Student: An aspartate followed by a glycine sits in a loop of our target, a ubiquitin-like domain-containing protein from Agaricomycetes incertae sedis. Facing it is an antibody Fv.

The target sequence is: MLVQVVTSTGEEVYFKIKRGTKLKKLQGAYAAKVGKDVNTFRFLYDGNRINDDDTPASLDMENDDTIDVMVEQVGGNV

The starting design is: VH: QVQLKQSGPGLVQPGGSLSITCTVSGFVSTKAPDHWVRQSPGKGLEWLGVILYEGDTVYNTPFTSRLSINKDNSKSQVFFKMNSLQSNDTAIYYCARGLSRNSHAFGYWGQGTLVTVSA VL: DIQMTQSPVILSVSPGERVSFSCRASQSVNIFLHWYQQRTNGSPRLLIKYAVFRLSGIPSRFSGSGSGTDFTLSINSVESEDIADYYCQQSYSFPLTFGAGTKLELK

This is the structural model for those sequences.
């Protein structure tokens, strides 16, 4: 199935994955493609953070669904 | 090519009932929730309720006694019924669909149905 | 219920100017805030989902910012086709609620 990863500025990257594949693998592939550590990003589906064990199947995703990506808010010193 | 098409405009007598059918076509995402929203000069945009793909409903509190939302997934149709209409129920009624299964951002809207409740 | 307050009621600007629309929630809605454009005689059109994510086909001059209770929609260079009413809507909790809208008009 096709899933797109989209930034808040509208940059799009498409991934072809199986419904049973952990989305953590897609997140790693995205980070590698853009040349950054995966932990610099937050990945959201329907506004909710994607968990380590989530798959397209567990989230009931459909073909051409969007994962939204943004830069992880790295601490304000508290 | 995604369309939400609503049944046509209506005149309703005070105390009467309103029925609107929303037909959904051309969708890639088929399990998104379906909402009903109305718009009037007095109250602006007002959320009325939602039906989830599985048929569960949530209604806005003022409407719980007189609103019924149903669906037929095999026909891609959503049915809106409201009873006991009064003049302040005059509005444009919209069906709207979420972006995906758990999204309540209204990504797709019907053309609207003007409903007039004559005094 | 979560009340959404939009300000100002009317924005009057010249073409090419930057404009900002304000939306405030009566309690935190996290990022569950969406922006709509409605032209005269049209249905609402989703512009921005989850505070900051521009929908496909929406011009890059539109952007959103904020989280929690204070949100902003911006147009960095207004065009004549942007004349419309603009609404915010929260989806953090039921009942879903809209702001009263901001009208954008050109001078």
């Amino acid at each position: 199935m096709l899933v797109q990863v989209v930034t808040s500025t509208g940059e799009e990257v498409y991934f072809k994955i199986k419904r049973g594949t952990k989305l953590k693998k897609l997140q790693g592939a995205y980070a590698a493609k853009v040349g950054k550590d995966v932990n610099t990003f937050r990945f959201l589906y329907d506004g909710n953070r994607i968990n380590d064990d989530d798959t397209p199947a567990s989230l009931d995703m459909e073909n051409d669904d969007t994962i939204d990506v943004m830069v992880e808010q790295v601490g304000g010193n508290v | 090519q995604v369309q939400l098409k609503q049944s046509g405009p209506g005149l309703v007598q005070p105390g009467g009932s309103l029925s609107i059918t929303c037909t959904v076509s051309g969708f890639v995402s088929t399990k998104a929730p379906d909402h009903w929203v109305r718009q009037s000069p007095g109250k602006g945009l007002e959320w009325l309720g939602v039906i989830l793909y599985e048929g569960d409903t949530v209604y806005n509190t003022p409407f719980t006694s007189r609103l019924s939302i149903n669906k037929d997934n095999s026909k891609s149709q959503v049915f809106f019924k409201m009873n006991s209409l009064q003049s302040n129920d005059t509005a444009i009624y919209y069906c709207a669909r979420g972006l995906s299964r758990n999204s309540h951002a209204f990504g797709y809207w019907g053309q609207g149905t003007l409903v007039t409740v004559s005094a | 219920d979560i009340q959404m307050t939009q300000s100002p009621v009317i924005l009057s600007v010249s073409p090419g100017e930057r404009v900002s629309f304000s939306c405030r929630a009566s309690q935190s809605v996290n990022i569950f805030l969406h922006w709509y454009q409605q032209r005269t005689n049209g249905s609402p059109r989703l512009l921005i989902k989850y505070a900051v994510f521009r929908l496909s086909g929406i011009p890059s001059r539109f952007s959103g910012s904020g989280s929690g209770t204070d949100f902003t929609l911006s147009i960095n260079s207004v065009e004549s086709e942007d004349i419309a009413d603009y609404y915010c809507q929260q989806s953090y909790s039921f009942p879903l609620t809209f702001g009263a809208g901001t009208k954008l008009e050109l001078k």

How should I read the replacements and their outcomes?

Tutor: Every structure and every shift in binding is a computed prediction, not a measurement. Numbering is sequential along each chain. Binder residues carry VH or VL, and the others, like that aspartate, Asp46, are the target's. Each step is built on, and compared with, the best design so far.

Student: VL Tyr50 lies against Asp46 and Gly47 and hydrogen-bonds to the Asp46 backbone. What does VL p.Tyr50Arg do?

Tutor: Predicted binding is sharply reduced, and no reliable pose emerges. Perhaps a flexible, charged chain cannot cover this loop as a flat ring does, even with an acid nearby.

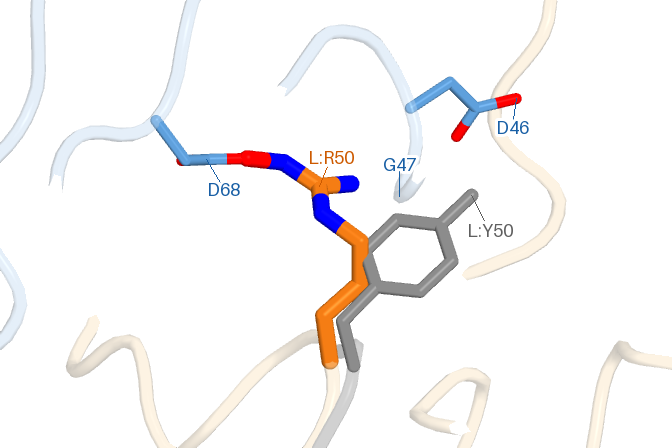
VL p.Tyr50Arg is shown with the old side chain in gray, the new in orange, and target Asp46, Gly47 and Asp68 in blue. Each close-up shows one of several predicted models, with close polar atoms joined by dashes; the text goes by what most predictions agree on, which may be fewer bonds.

Student: VH Arg101 forms a salt bridge with Asp60, while VH Ser103 and VL Tyr50 touch Asp46. What about VH p.Arg101Pro, VH p.Ser103Asp and VL p.Tyr50Phe together?

Tutor: They greatly reduce predicted binding and leave the pose uncertain. The lost positive charge, the added acid near Asp46 or the missing tyrosine hydroxyl could each contribute.

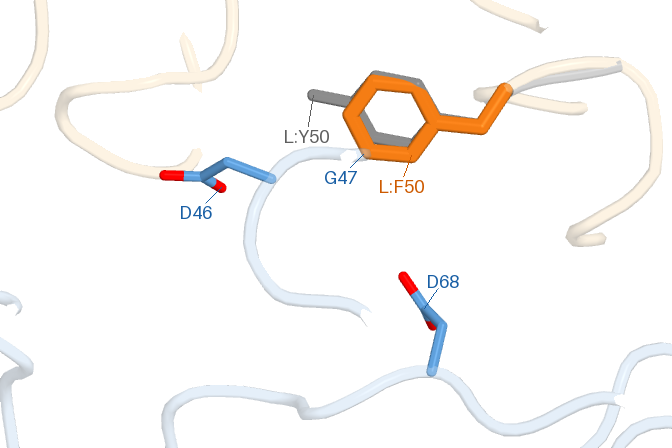
VL p.Tyr50Phe is laid onto the earlier pose beside target Asp46, Gly47 and Asp68.

Student: VL Phe32 rests on Gly47. How does VL p.Phe32His fare?

Tutor: Predicted binding is essentially unchanged. Histidine rests on Gly47 too, suggesting that either ring serves. The starting design remains the best design so far.

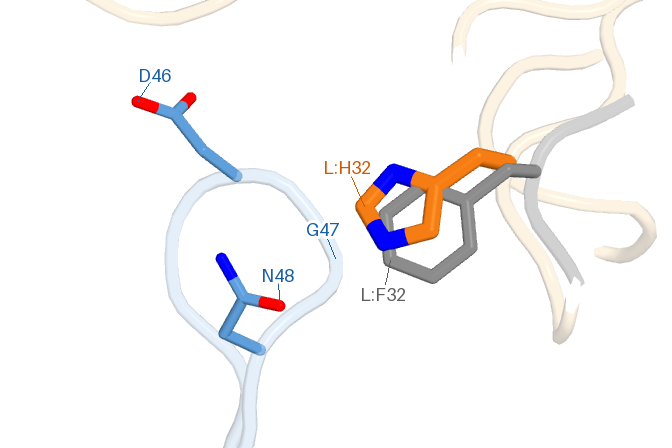
VL p.Phe32His appears with target Asp46, Gly47 and Asn48.

Student: VL Lys49, in the framework, makes a salt bridge with Asp68. What follows from VL p.Lys49His?

Tutor: Predicted binding is reduced, with no dependable pose to inspect. Histidine is shorter and mostly neutral, so it probably cannot sustain the bridge.

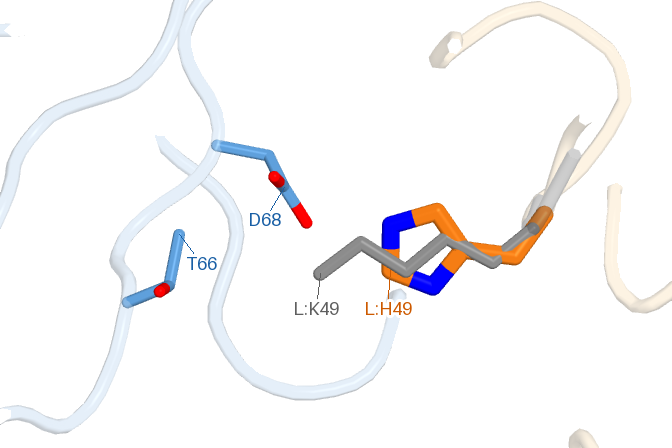
VL p.Lys49His is drawn near target Thr66 and Asp68.

Student: VH Ser29 hydrogen-bonds to Glu62, VL Ile31 grazes Leu44 and Gly47, and VL Val52 touches Ser8. What happens with VH p.Ser29His, VL p.Ile31His and VL p.Val52Ile?

Tutor: Predicted binding is improved, and all three are carried forward. VH His29 lies against Glu62 and hydrogen-bonds to Tyr45 and the Asp60 backbone. VL His31 bonds to the Gly47 backbone, and VL Ile52 reaches Met70 as well as Ser8. Nearby, VH Thr30 settles against Glu62 and VH Ser100 against Tyr45. The new side chains seem to close gaps, though none can be credited alone.

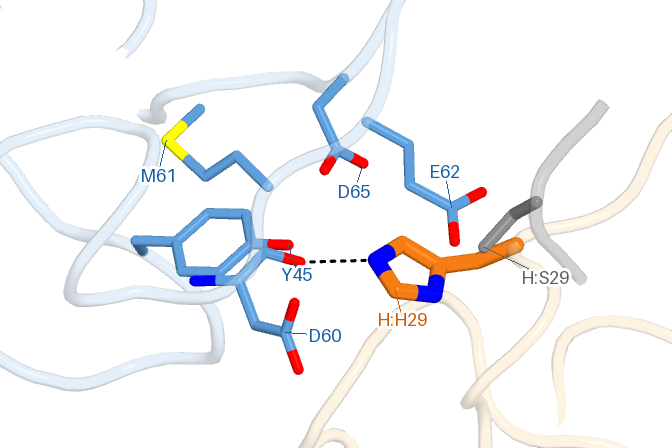
VH p.Ser29His is shown among target Tyr45, Asp60, Met61, Glu62 and Asp65.

Student: VH Ser100 now touches Tyr45 and hydrogen-bonds to Asp46. What does VH p.Ser100Gly bring?

Tutor: It improves predicted binding and joins the best design so far. Glycine only brushes Asp46, and VH Asn102 loses its packing there, so the contacts don't explain the gain. Glycine may let this binder loop adopt a more comfortable shape.

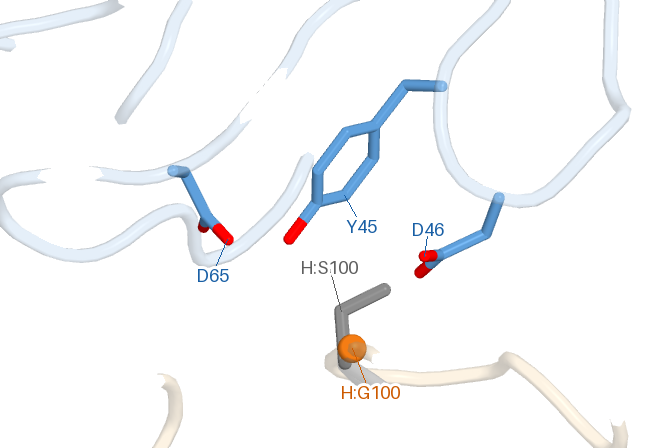
VH p.Ser100Gly appears beside target Tyr45, Asp46 and Asp65.

Student: VH Arg101 leans on Tyr45, bridges to Asp60 and bonds through its backbone to Asp46. VH Gly107 has no stable target contact, and VL His31 bonds to the Gly47 backbone. What about VH p.Arg101Lys, VH p.Gly107Ala and VL p.His31Ile?

Tutor: Predicted binding is heavily reduced. Lysine keeps the salt bridge but loses Tyr45 and Asp46, while isoleucine gives up the Gly47 bond. VH His29 also loses its Asp60 bond. Despite some new packing elsewhere, preserving charge appears insufficient, although the blame cannot be divided.

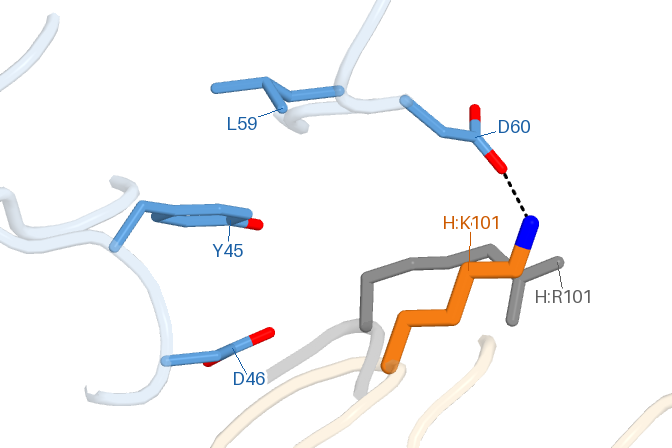
VH p.Arg101Lys is drawn with target Tyr45, Asp46, Leu59 and Asp60.

Student: VH Gly100 just skims Asp46. How does VH p.Gly100Asp turn out?

Tutor: Predicted binding is severely reduced, and the binder cannot be placed with confidence. An acid here would probably repel Asp46, besides costing the loop glycine's freedom.

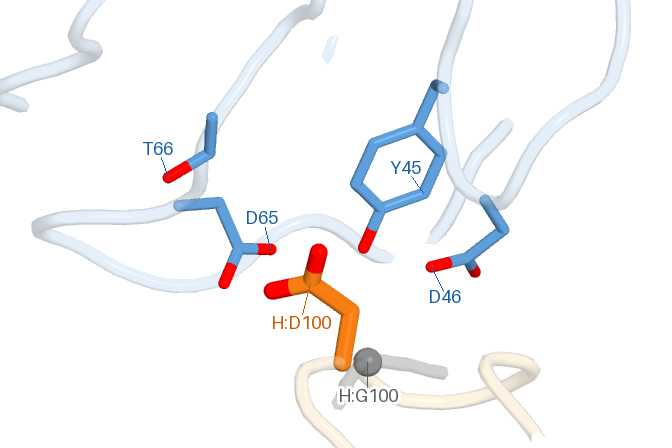
VH p.Gly100Asp is shown near target Tyr45, Asp46, Asp65 and Thr66.

Student: VH Lys31 pairs its charge with Asp60. What comes of VH p.Lys31Ser?

Tutor: A large reduction in predicted binding. Serine hydrogen-bonds to Glu62, but the salt bridge disappears, along with the bonds from VH His29 to Asp60 and from VH Thr30 to Glu62. Lysine likely holds this whole stretch against the acidic patch.

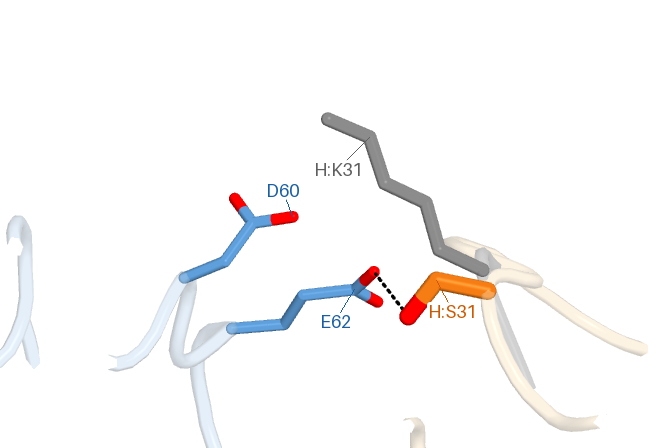
VH p.Lys31Ser appears with target Asp60 and Glu62.

Student: VH Gly100 skims Asp46, the VH Asn102 backbone bonds to it, and VL Ile52 touches Ser8 and Met70. What of VH p.Gly100Thr, VH p.Asn102Asp and VL p.Ile52Leu?

Tutor: Together they reduce predicted binding steeply. Threonine touches Tyr45 and bonds to Asp46, but the new aspartate puts a like charge beside Asp46, and VH Arg101 loses its backbone bond there. Leucine retains only Met70. Repulsion is a plausible cause, though it is not isolated.

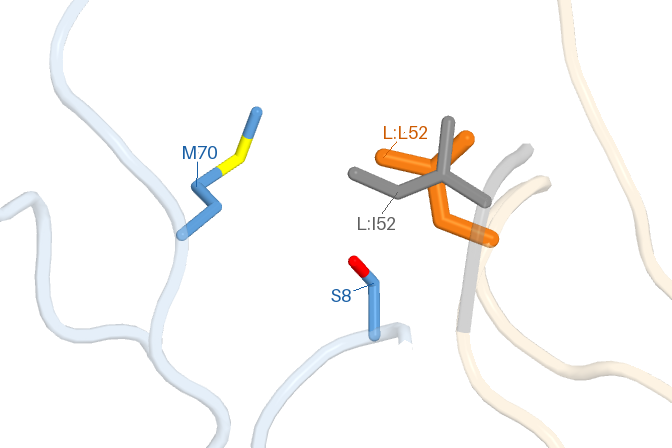
VL p.Ile52Leu is drawn beside target Ser8 and Met70.

Student: VL Phe53 spreads across Thr7, Ser8, Asp68 and Val69. What does VL p.Phe53Leu do?

Tutor: Predicted binding is greatly reduced. Leucine touches Ser8, Asp68 and Met70, but misses Thr7 and Val69. VH His29 also trades its Asp60 bond for one to Asp65. This surface seems to need a broad ring as well as hydrophobic character.

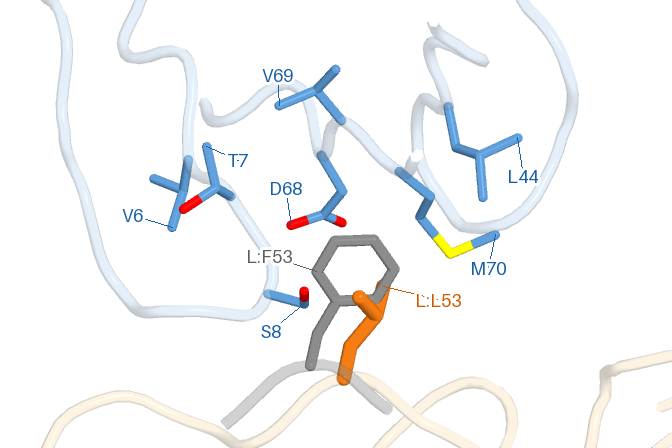
VL p.Phe53Leu is shown among target Thr7, Ser8, Asp68, Val69 and Met70.

Student: And VL p.Phe53Asp, replacing the same ring on that surface?

Tutor: That also leaves predicted binding far reduced, this time without a trustworthy pose. Aspartate presumably forfeits the ring's packing while bringing negative charge toward Asp68.

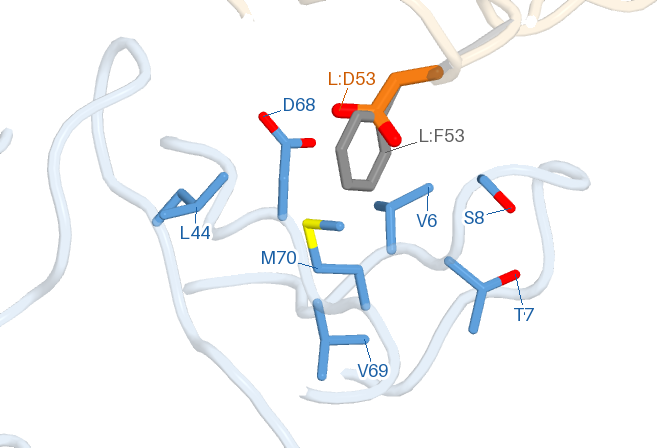
VL p.Phe53Asp is laid onto the earlier pose near target Thr7, Ser8, Asp68, Val69 and Met70.

Student: VL Ile52 sits against Ser8 and Met70. What is the effect of VL p.Ile52Thr?

Tutor: Predicted binding is strongly reduced. Threonine hardly reaches either residue, although VH His29 gains a bond to Asp65. Being smaller and more polar, threonine is probably a poor partner for methionine.

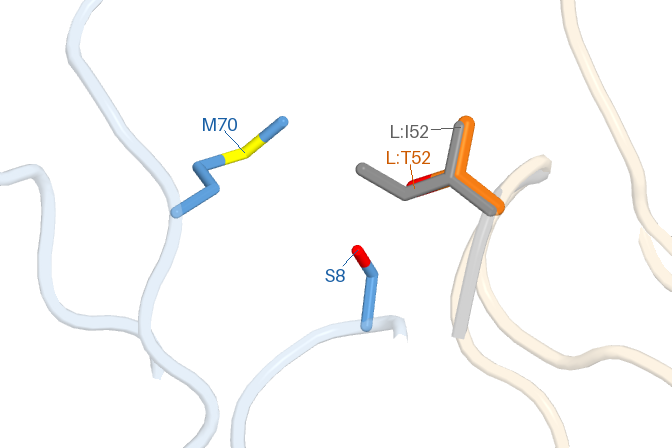
VL p.Ile52Thr appears next to target Ser8 and Met70.

Student: VL Tyr50 covers Asp46 and Gly47, VL Phe53 covers the patch around Thr7 and Val69, and VL Arg54 bonds to the backbones of Ser8 and Thr9. What about VL p.Tyr50Arg, VL p.Phe53Ser and VL p.Arg54Lys?

Tutor: The combination sharply reduces predicted binding and yields no credible pose. Removing both rings likely strips away much of the packing. VL p.Tyr50Arg is already damaging alone in the starting design, so we learn little about the lysine.

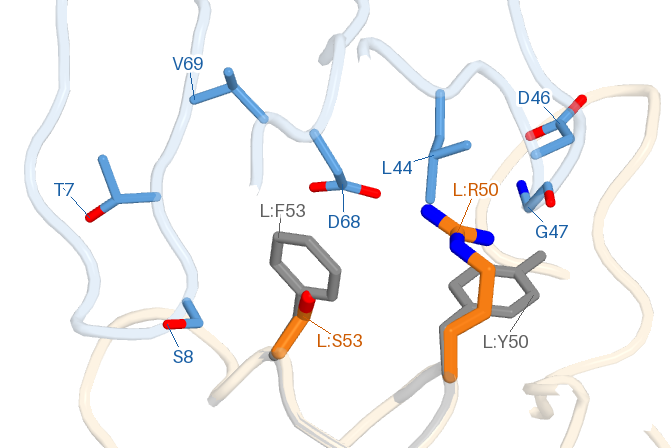
VL p.Tyr50Arg and VL p.Phe53Ser are laid onto the earlier pose with target Thr7, Ser8, Asp46, Gly47, Asp68 and Val69.

Student: VH Asn102 bonds through its backbone to Asp46, VL Phe32 rests on Gly47, and VL Ile52 meets Ser8 and Met70. How do VH p.Asn102His, VL p.Phe32Tyr and VL p.Ile52Thr fare?

Tutor: Predicted binding is much reduced. Histidine adds packing on Asp46 and a bond to the Leu59 backbone, and tyrosine adds bonds to Asn48 and the Gly47 backbone. Yet threonine again scarcely meets its neighbours, and VH His29 switches from Asp60 to Asp65. Given its effect alone, threonine could account for the loss despite the extra hydrogen bonds.

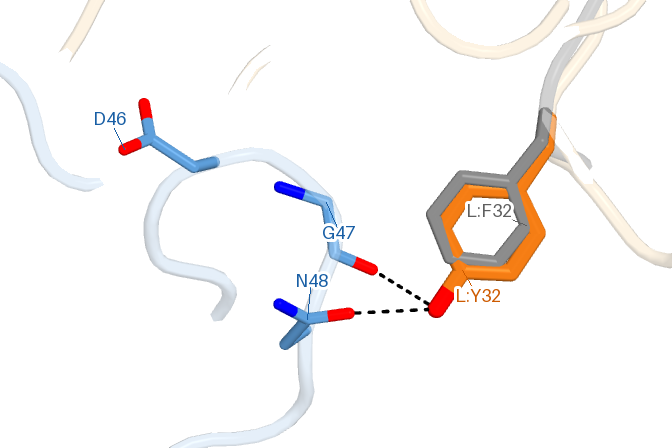
VL p.Phe32Tyr is drawn with target Asp46, Gly47 and Asn48.

Student: VH Ser103 touches Asp46, VL Phe32 touches Gly47, and VL Arg54 holds Ser8 and Thr9. What happens with VH p.Ser103Gly, VL p.Phe32Ile and VL p.Arg54Gly?

Tutor: Predicted binding is reduced. VH Gly103 gains a backbone bond to Asp46, and new bonds to Tyr45 and Asp65 appear elsewhere. However, VL Ile32 only grazes Gly47, and VL Gly54 makes no lasting contact. The VL losses may outweigh those gains.

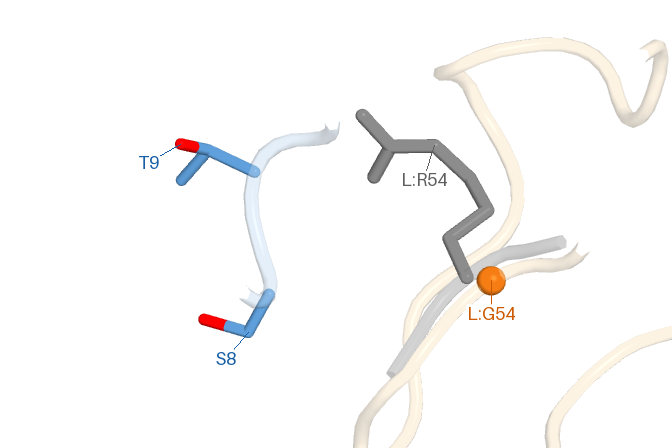
VL p.Arg54Gly is shown beside target Ser8 and Thr9.

Student: Which design is best overall?

Tutor: The one carrying VH p.Ser29His, VH p.Ser100Gly, VL p.Ile31His and VL p.Val52Ile. Its predicted binding is greatly improved over the start, and its interface is modelled with moderate confidence.

Its sequence is: VH: QVQLKQSGPGLVQPGGSLSITCTVSGFVHTKAPDHWVRQSPGKGLEWLGVILYEGDTVYNTPFTSRLSINKDNSKSQVFFKMNSLQSNDTAIYYCARGLGRNSHAFGYWGQGTLVTVSA VL: DIQMTQSPVILSVSPGERVSFSCRASQSVNHFLHWYQQRTNGSPRLLIKYAIFRLSGIPSRFSGSGSGTDFTLSINSVESEDIADYYCQQSYSFPLTFGAGTKLELK

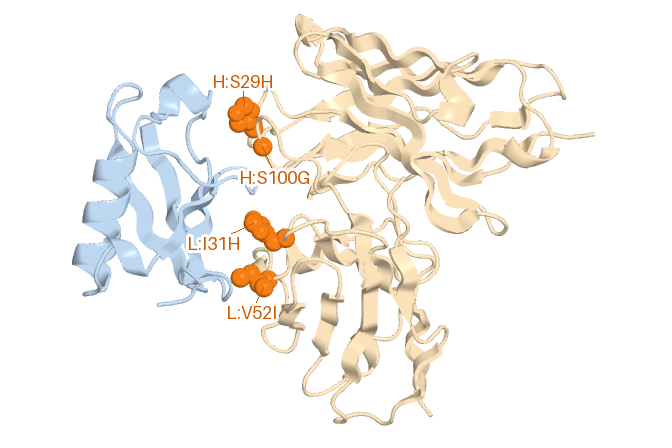
The final complex shows the target in pale blue and the binder in pale orange, with side chains that differ from the start as orange spheres.

Student: So what does this target want from a binder?

Tutor: The predictions favor positive side chains facing its acids: VH Lys31 and VH Arg101 at Asp60, and VL Lys49 at Asp68. Around Asp46 and Gly47, they favor rings at VL Tyr50 and VL Phe32, where histidine also serves, plus backbone hydrogen bonds from the loop containing VH Gly100. Across Thr7, Ser8, Val69 and Met70, they favor aromatic VL Phe53 and hydrophobic VL Ile52. VH His29, VH Thr30, VL His31 and VL Arg54 supply hydrogen bonds, though their separate worth is untested.

They argue against placing acids near Asp46 or Asp68, giving up salt bridges, exchanging VL Tyr50 for arginine, or shrinking VL Ile52 or VL Phe53.